The target is the Fels-1 Propage domain-containing protein from Photorhabdus: MKTKLIIASLFLLSFPTLATTKAANIFFPVKGVICDKKGKYCADQQGVSVKLTEKHLGKKAAEHLKNEIGDGKDIDFSSFTLSNGVHCENKERKCYKDRYFPRTEVNKEFTQKMYE

The starting design is a 94-residue minibinder: MNSKGSAERNPYFRILKNLTDKFDKQLMKAKSKEEAIKYFEEYLENLILLIIVYKESVKDSSKEKQEEFKDFLEDAKEDLEVVTEKFIEKLKKL

The two are predicted to dock like this:
């Protein structure tokens, strides 16, 4: 009986480390705006945005994004995949588990925070 | 390191995305094992060519550009693993 309590305590001490690492990269500064520290961009319902990236992630991230965009031709700013694999489509107003087809599993949390 | 978002606007990452998406859509519509195998062979040929071309383009580039190529290889590996699993499952149904 006493051994089970010790094991449970060790498990609880491990959990915060995993949650902290994953949660730190992706955040919603306000409803409808998502930022990815690892991906170095922010997006809203109008798409990936240099202005929002500068505002929420700083000038270095915004300059990096500008350099990656170039002239912007052949880029769909309304479709984006976050560093955790979640894929958002502004035209559909949905975020999915991943970017692969068929897209069947909606991520409810991200969809709600972005579009609802 | 996965940087698959819109921040991944390097042309090679966009070509990789389009290649994988094209195969995913073709596989969904395949009506026979022969058709699915043809699509997978085309995918593999194009993926290998893309890797070779990108590697050559950065071989004399900065350390940062070569790190970006390593990120691309990780993305290509993940895509290949996902689509190979789907390919095998589709063959079982056909």
């Amino acid at each position: 009986m006493k051994t089970k309590l010790i094991i449970a305590s060790l498990f609880l001490l491990s959990f915060p480390t995993l949650a902290t690492t994953k949660a730190a990269n992706i955040f919603f500064p306000v409803k409808g705006v998502i930022c990815d520290k690892k991906g170095k961009y922010c997006a809203d319902q109008q798409g990936v945005s240099v202005k929002l990236t500068e505002k929420h992630l700083g000038k270095k991230a915004a300059e990096h994004l500008k350099n990656e965009i170039g002239d912007g031709k052949d880029i769909d700013f309304s479709s984006f995949t976050l560093s955790n694999g979640v894929h958002c489509e502004n035209k559909e107003r949905k975020c999915y588990k991943d970017r692969y087809f068929p897209r069947t599993e909606v991520n409810k949390e991200f969809t709600q925070k972005m579009y609802e | 390191m996965n940087s698959k978002g819109s921040a991944e606007r390097n042309p090679y990452f966009r070509i990789l995305k389009n290649l994988t998406d094209k195969f995913d859509k073709q596989l969904m519509k395949a009506k026979s094992k022969e058709e699915a195998i043809k699509y997978f062979e085309e995918y593999l040929e194009n993926l290998i060519l893309l890797i070779i071309v990108y590697k050559e383009s950065v071989k004399d580039s900065s350390k940062e550009k070569q790190e970006e190529f390593k990120d691309f290889l990780e993305d290509a590996k993940e895509d290949l693993e996902v689509v190979t699993e789907k390919f095998i499952e589709k063959l079982k149904k056909l």

The site spans the target's strand residues Y41 and S79 to L82, a helix around E68, and several loops, including R99 to P102. At the start, the binder's first and third helices meet that last loop, while its N-terminal loop reaches the target's K38, I69 and I75. Every mutation is made in the binder, on the current lead, the best design so far. All structures and outcomes here are a model's predictions, plausible but unverified by experiment.

## Variant 1: D79V

Is the D79V variant a poorer binder than the starting design?

Prediction: Yes, a poorer binder. In the binder's third helix, D79 forms a salt bridge with the target's R99 and both hydrogen-bonds to and packs against its Y100. Valine can make neither polar bond, which may be why the model cannot place this variant reliably.

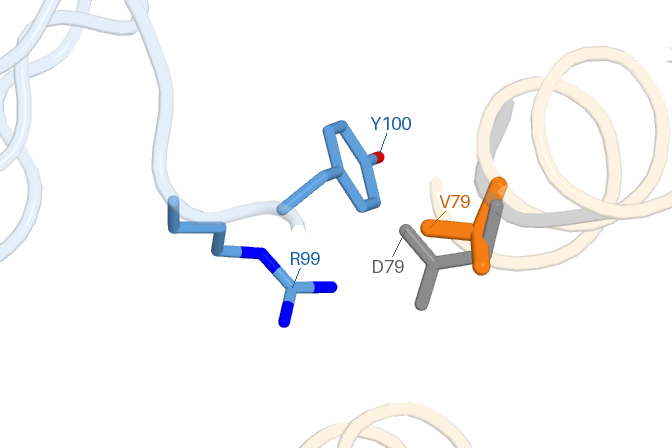
D79V overlaid on the earlier pose near the target's R99 and Y100, with the old side chain gray, the new one orange and target residues blue. In every panel, a dashed line is a polar contact in that particular model; the text goes by what most predictions agree on, which may be fewer bonds.

## Variant 2: D79Y

Suppose D79Y is swapped in instead. Would that be an upgrade for binding?

Prediction: No, a downgrade, again with an uncertain pose. Tyrosine can hydrogen-bond, but it is bulky and uncharged. Both replacements suggest that a small acid suits the spot beside the target's R99, so D79 stays.

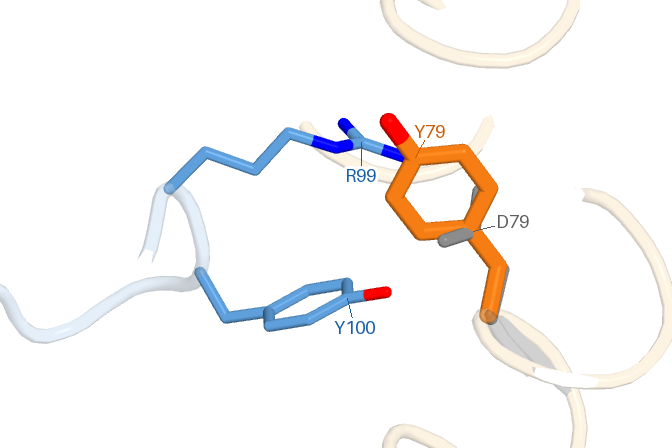
D79Y overlaid on the earlier pose, with the target's R99 and Y100.

## Variant 3: E78K

Is binding lost with E78K?

Prediction: No, it's preserved. Neighboring E78 only grazes the target's Y100, whereas lysine rests against it. As the pose shifts, the binder's R14 and K17 gain contacts with the target's E68 backbone and R99, respectively, but its M28 leaves the target's P102. These changes seem to cancel, and the lead is unchanged.

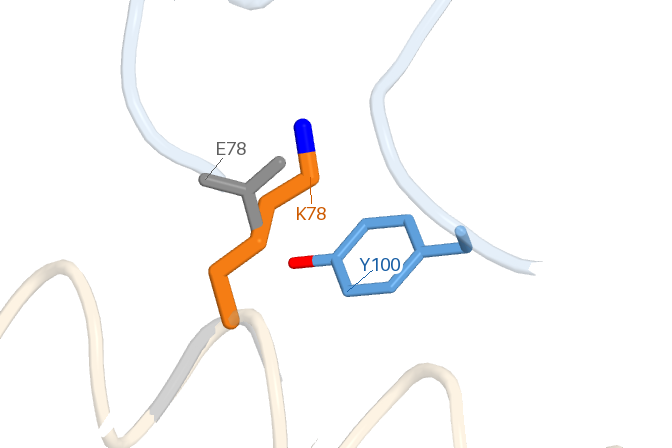
E78K and the target's Y100, with the old binder overlaid on the new pose.

## Variant 4: R9K

Is binding preserved in the R9K variant?

Prediction: Yes, essentially preserved. In the N-terminal loop, R9 lies against the target's I69 and I75. Lysine keeps the positive charge and, in a shifted pose, hydrogen-bonds to the target's N67 backbone and leans on its E68. The exchange looks even, and the mutation is not kept.

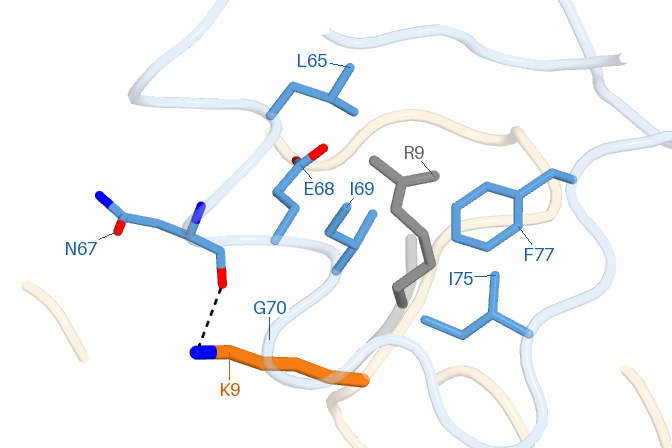
R9K with target residues including N67, E68, I69 and I75.

## Variant 5: D24N

True or false: relative to the current lead, D24N would favor binding.

Prediction: False; it would disfavor binding. In the first helix, D24 packs against the target's F101 and hydrogen-bonds to its backbone. Asparagine is similar in size and can also hydrogen-bond, yet the variant finds no dependable pose. The contacts leave the reason open.

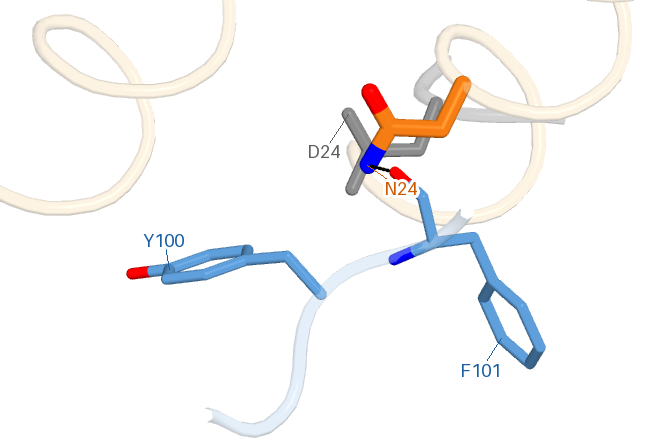
D24N with the target's Y100 and F101.

## Variant 6: S6Y

Is the S6Y variant a poorer binder than the current lead?

Prediction: No, it is a far better binder. The loop residue S6 only brushes the target's D76 and S79 to T81. Tyrosine reaches the target's Y41, V48 and L65, a hydrophobic patch where an aromatic ring can bury much more surface than serine. That likely explains the gain, and this variant becomes the current lead.

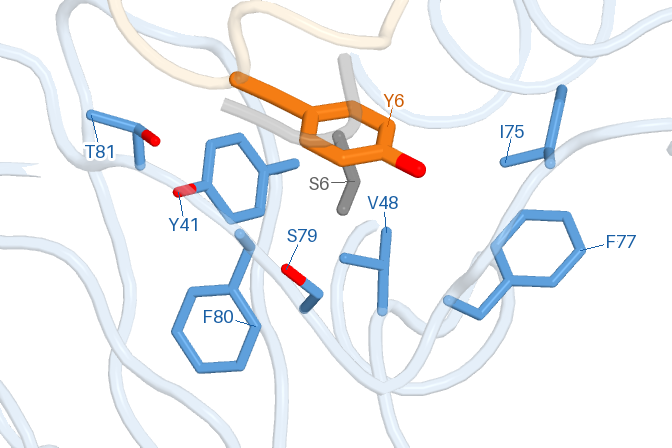
S6Y with target residues including Y41, V48 and F80.

## Variant 7: G5V

Suppose G5V is added. Would that be an upgrade for binding?

Prediction: No, a large downgrade. G5 hardly meets the target's G39, while valine packs against its Y41 and V48. However, the pose moves and the binder's R14 loses the target's I75. Valine may compete with the binder's Y6 for the patch, or restrict a loop that needs glycine's flexibility.

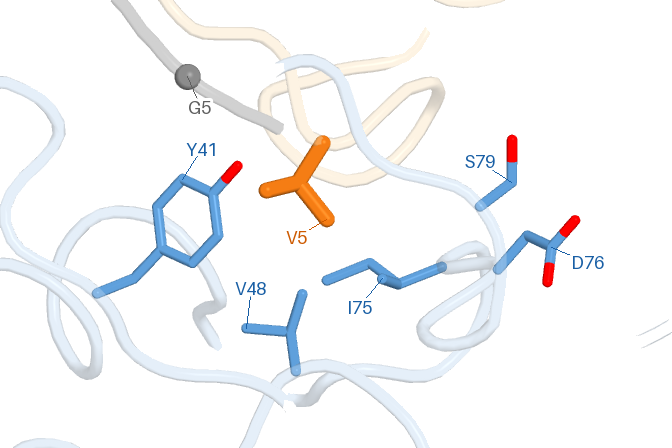
G5V near the target's Y41 and V48, with the old binder overlaid on the new pose.

## Variant 8: S3G

Is binding lost with S3G?

Prediction: Yes, binding declines. S3 makes only glancing contact with the target's S83; glycine makes no lasting contact, and the pose shifts. So small a contact hardly explains the decline, though glycine may loosen the loop.

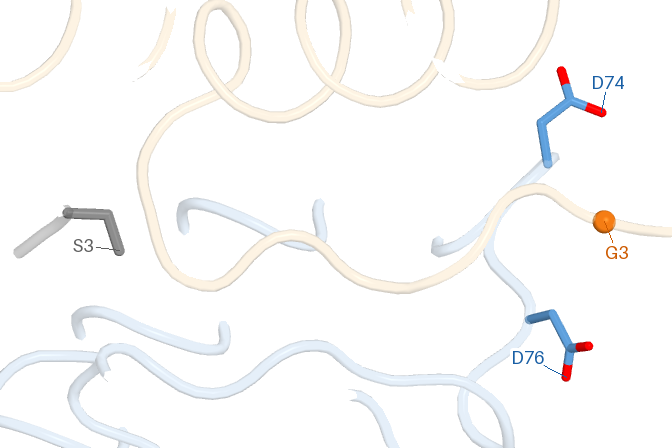
S3G near the target's D74 and D76, with the old binder overlaid on the new pose.

## Variant 9: M1Q

Is binding preserved in the M1Q variant?

Prediction: No, it's greatly reduced. In the current lead, M1 merely skims the target's S83 and G85, yet with the more polar glutamine the model finds no convincing pose. Those light contacts do not account for the effect.

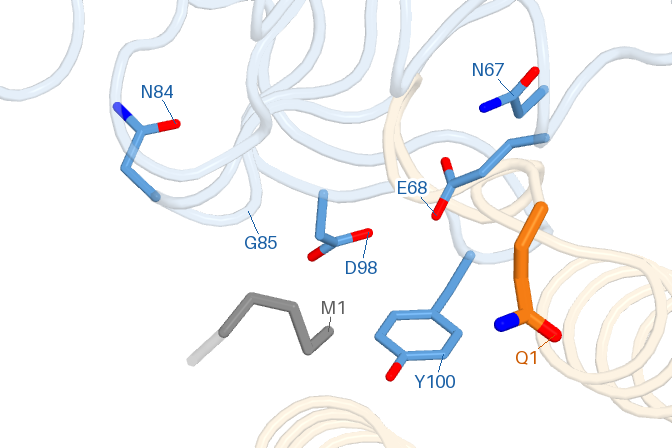
M1Q overlaid on the earlier pose, with target residues including N84 and G85.

## Variant 10: A7F

True or false: relative to the current lead, A7F would favor binding.

Prediction: True. A7 has no consistent contact, but phenylalanine nestles among the target's Y41, V48, L65, I69 and F80, a nonpolar pocket well suited to its ring. The pose shifts: the backbones of the binder's M1 and S3 hydrogen-bond to the target's K38, and the binder's E8 bonds to the target's D76 backbone. The binder's R14 loses the target's I75, apparently a lesser cost. A7F joins S6Y in the lead.

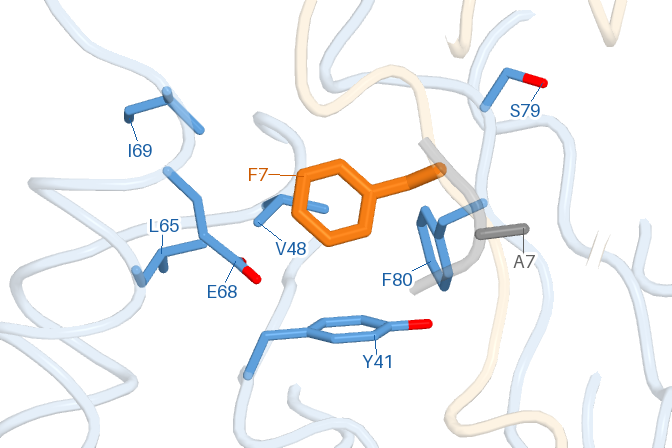
A7F with target residues including Y41, V48, L65, I69 and F80.

## Variant 11: D24Q

Is the D24Q variant a poorer binder than the current lead?

Prediction: No, it is a better binder. Glutamine keeps aspartate's packing and backbone hydrogen bond with the target's F101 and adds packing on its Y100, although the binder's K4 loses a backbone bond to the target's G39. Since the shorter asparagine fared worse, albeit in an earlier design, reach probably matters more than removing the charge. D24Q is carried forward.

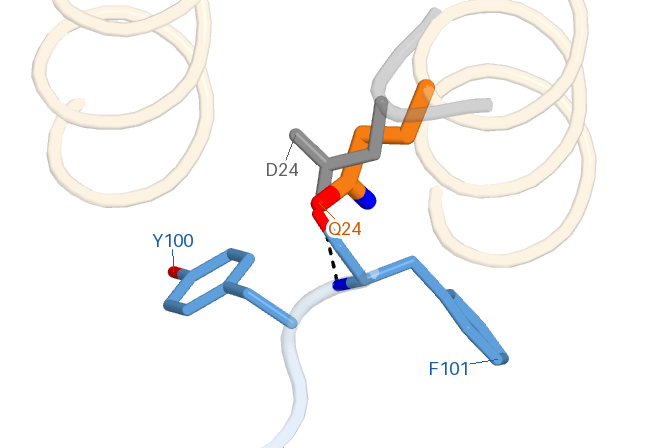
D24Q with the target's Y100 and F101.

## Variant 12: R14L

Suppose R14L is swapped in. Would that be an upgrade for binding?

Prediction: No, a steep downgrade. From the first helix, R14 hydrogen-bonds to the target's D74 backbone, which leucine's side chain can only graze. In the shifted pose, the binder's Y6 and F7 gain packing, but its K4, Y6 and E8 lose links to the target's K38, T81 and D76, respectively. Arginine may help hold the loop in position.

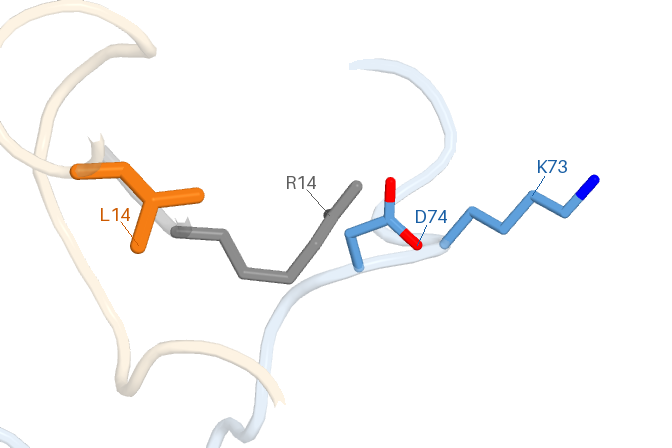
R14L with the target's K73 and D74.

## Variant 13: R9F

Is binding lost with R9F?

Prediction: Yes, binding declines sharply. R9 now forms a salt bridge with the target's E68. Phenylalanine gives that up to pack against the target's Y41, V48, L65, I69, I75 and F77. Meanwhile, the binder's F7 loses the target's V48 and I69, and its Y6 loses the backbone bond to the target's T81. The two phenylalanines appear to compete for one pocket.

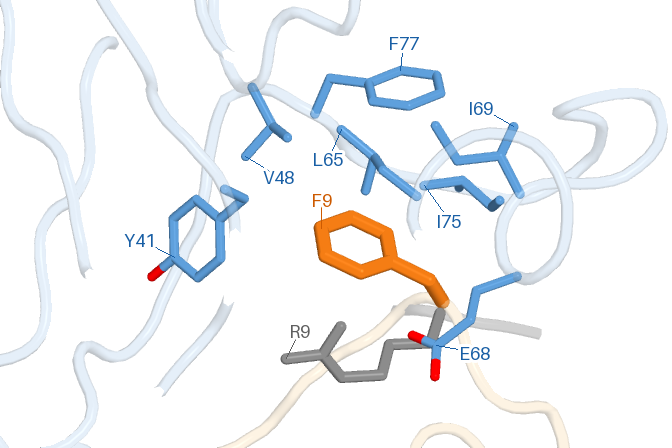
R9F with target residues including Y41, V48, E68 and I69.

## Variant 14: E8Y

Is binding preserved in the E8Y variant?

Prediction: No, it's much reduced. Despite their like charges, the binder's E8 rests against the target's D76 and hydrogen-bonds to its backbone. Tyrosine instead packs against and bonds to the target's S79. The D76 contact seems to be worth more than relieving the repulsion.

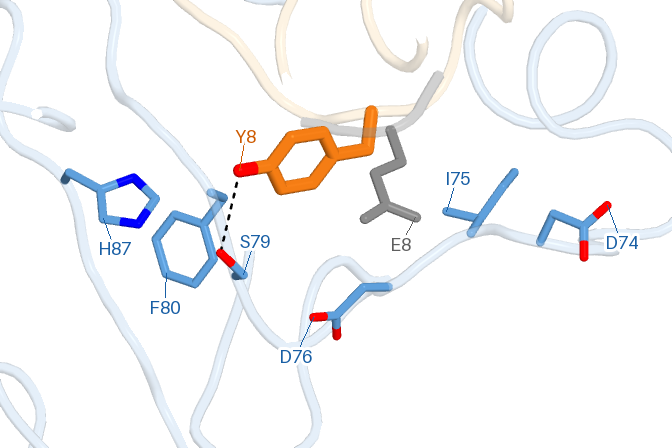
E8Y with target residues including D76 and S79.

## Variant 15: K25N

True or false: relative to the current lead, K25N would favor binding.

Prediction: False; it would disfavor binding. In the first helix, K25 lies against the target's F101, and its long carbon chain suits an aromatic neighbor. Asparagine, probably too short, makes no stable contact. New packing between the binder's F7 and the target's F77 does not compensate.

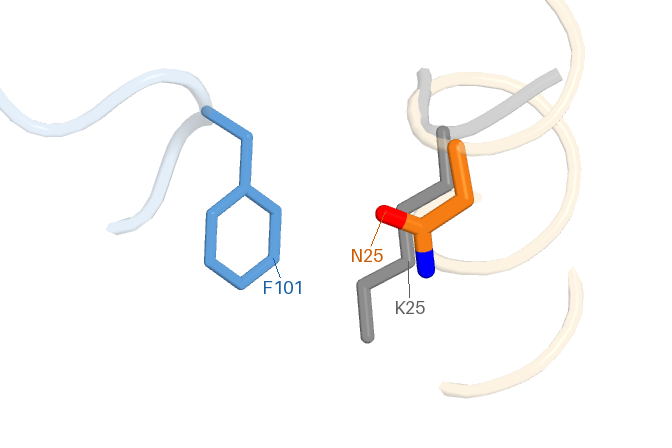
K25N with the target's F101.

## Variant 16: R9K

Is R9K, made in the current lead, a poorer binder?

Prediction: Yes, a far poorer binder. Lysine retains arginine's salt bridge with the target's E68 and also packs against that residue, while the binder's E8 stops packing on the target's D76. These modest changes do not fully explain the drop. The same mutation was neutral in the starting design, so its effect seems to depend on the surrounding loop.

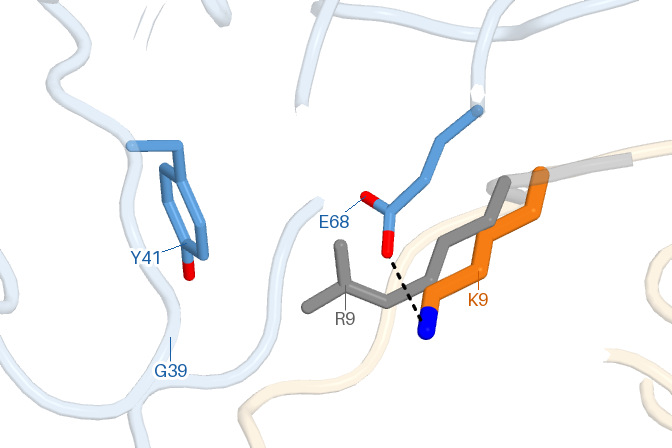
R9K with the target's G39, Y41 and E68.

## Variant 17: M28V

Suppose M28V is swapped in. Would that be an upgrade for binding?

Prediction: No, a major downgrade. From the first helix, M28 packs against the target's P102, which valine scarcely reaches. Both side chains are hydrophobic, so methionine's length is the likely advantage; β-branched valine also tends to suit helices less well.

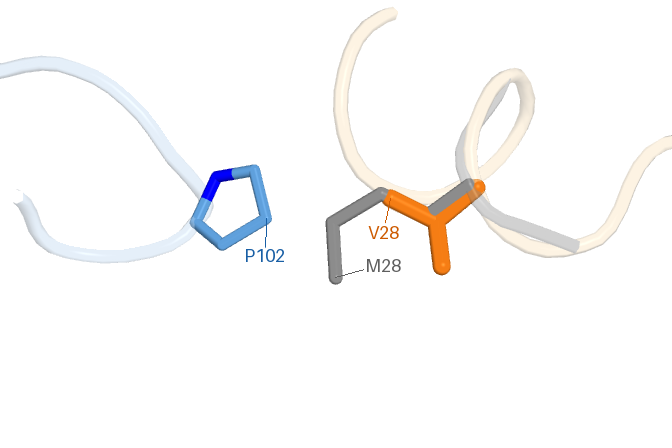
M28V and the target's P102, with the old binder overlaid on the new pose.

## Variant 18: M1T

Is binding lost with M1T?

Prediction: Yes, binding declines steeply. The backbone of M1 hydrogen-bonds to the target's K38, whereas threonine holds no regular contact. The binder's F7 trades the target's F80 for I75 and F77, and its E8 loses the bond to the target's D76. As glutamine also fared badly, methionine may help arrange the loop, though how is unclear.

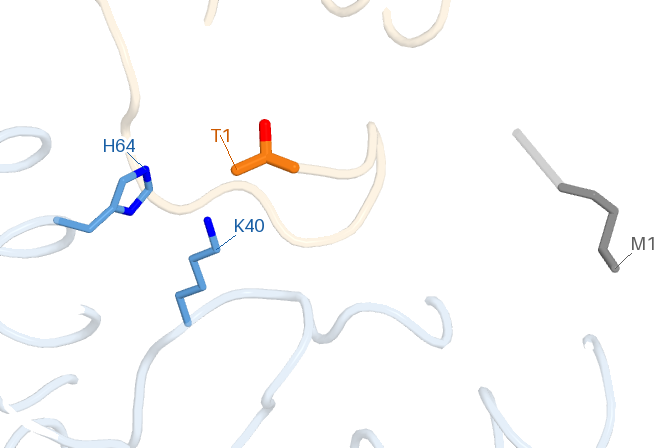
M1T near the target's K40 and H64, with the old binder overlaid on the new pose.

## Variant 19: R14E

Is binding preserved in the R14E variant?

Prediction: No, it's heavily reduced. Glutamate cannot donate arginine's hydrogen bond to the target's D74 backbone and makes only faint contact there, while the binder's E8 loses its packing on the target's D76. Charge repulsion may contribute, but neutral leucine also fared badly, pointing to the lost bond as the shared cause.

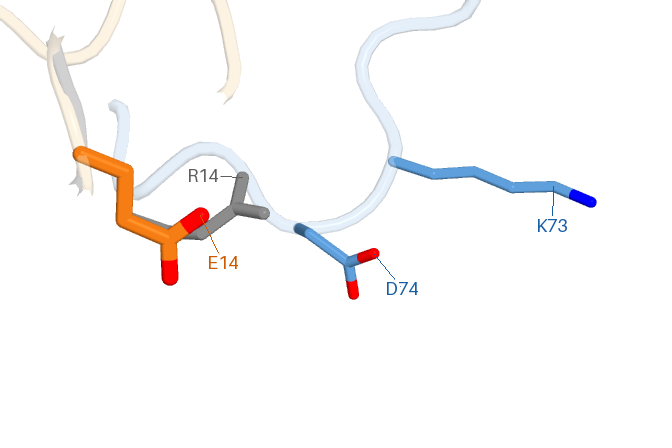
R14E with the target's K73 and D74.

## The final design

The best design overall is variant 11, which carries S6Y, A7F and D24Q: MNSKGYFERNPYFRILKNLTDKFQKQLMKAKSKEEAIKYFEEYLENLILLIIVYKESVKDSSKEKQEEFKDFLEDAKEDLEVVTEKFIEKLKKL

It is predicted to bind far better than the starting design, and its interface is modelled with confidence.

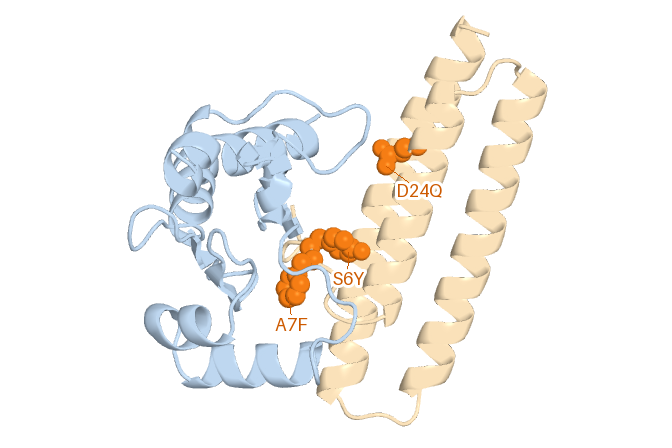
The whole final complex, with the target pale blue, the binder pale orange and the side chains that differ from the start as orange spheres.

## What this target wants

The predictions favor a binder that holds two regions. In the first, an aromatic ring at binder position 7 fills the target's pocket of Y41, V48, L65, I69 and F80. The binder's Y6, which first reached that patch, ends up packing on the target's R99 and pairing backbones with its T81. Around them, the binder's M1 and S3 bond to the target's K38, glutamate at 8 meets the target's D76, and arginines at 9 and 14 engage the target's E68 and D74.

In the second region, the target's R99 to P102 loop, the predictions favor aspartate at binder position 79 for the salt bridge, glutamine at 24 for packing and a backbone hydrogen bond, and long side chains at 25 and 28 to reach the target's F101 and P102.

They disfavor crowding the pocket with more hydrophobic residues at binder positions 5 or 9, shortening side chains at 25 or 28, and giving up the polar bonds at 8, 14 or 79. They also argue for keeping the binder's M1 and S3, and for caution with conservative swaps, whose effects can change as the design does.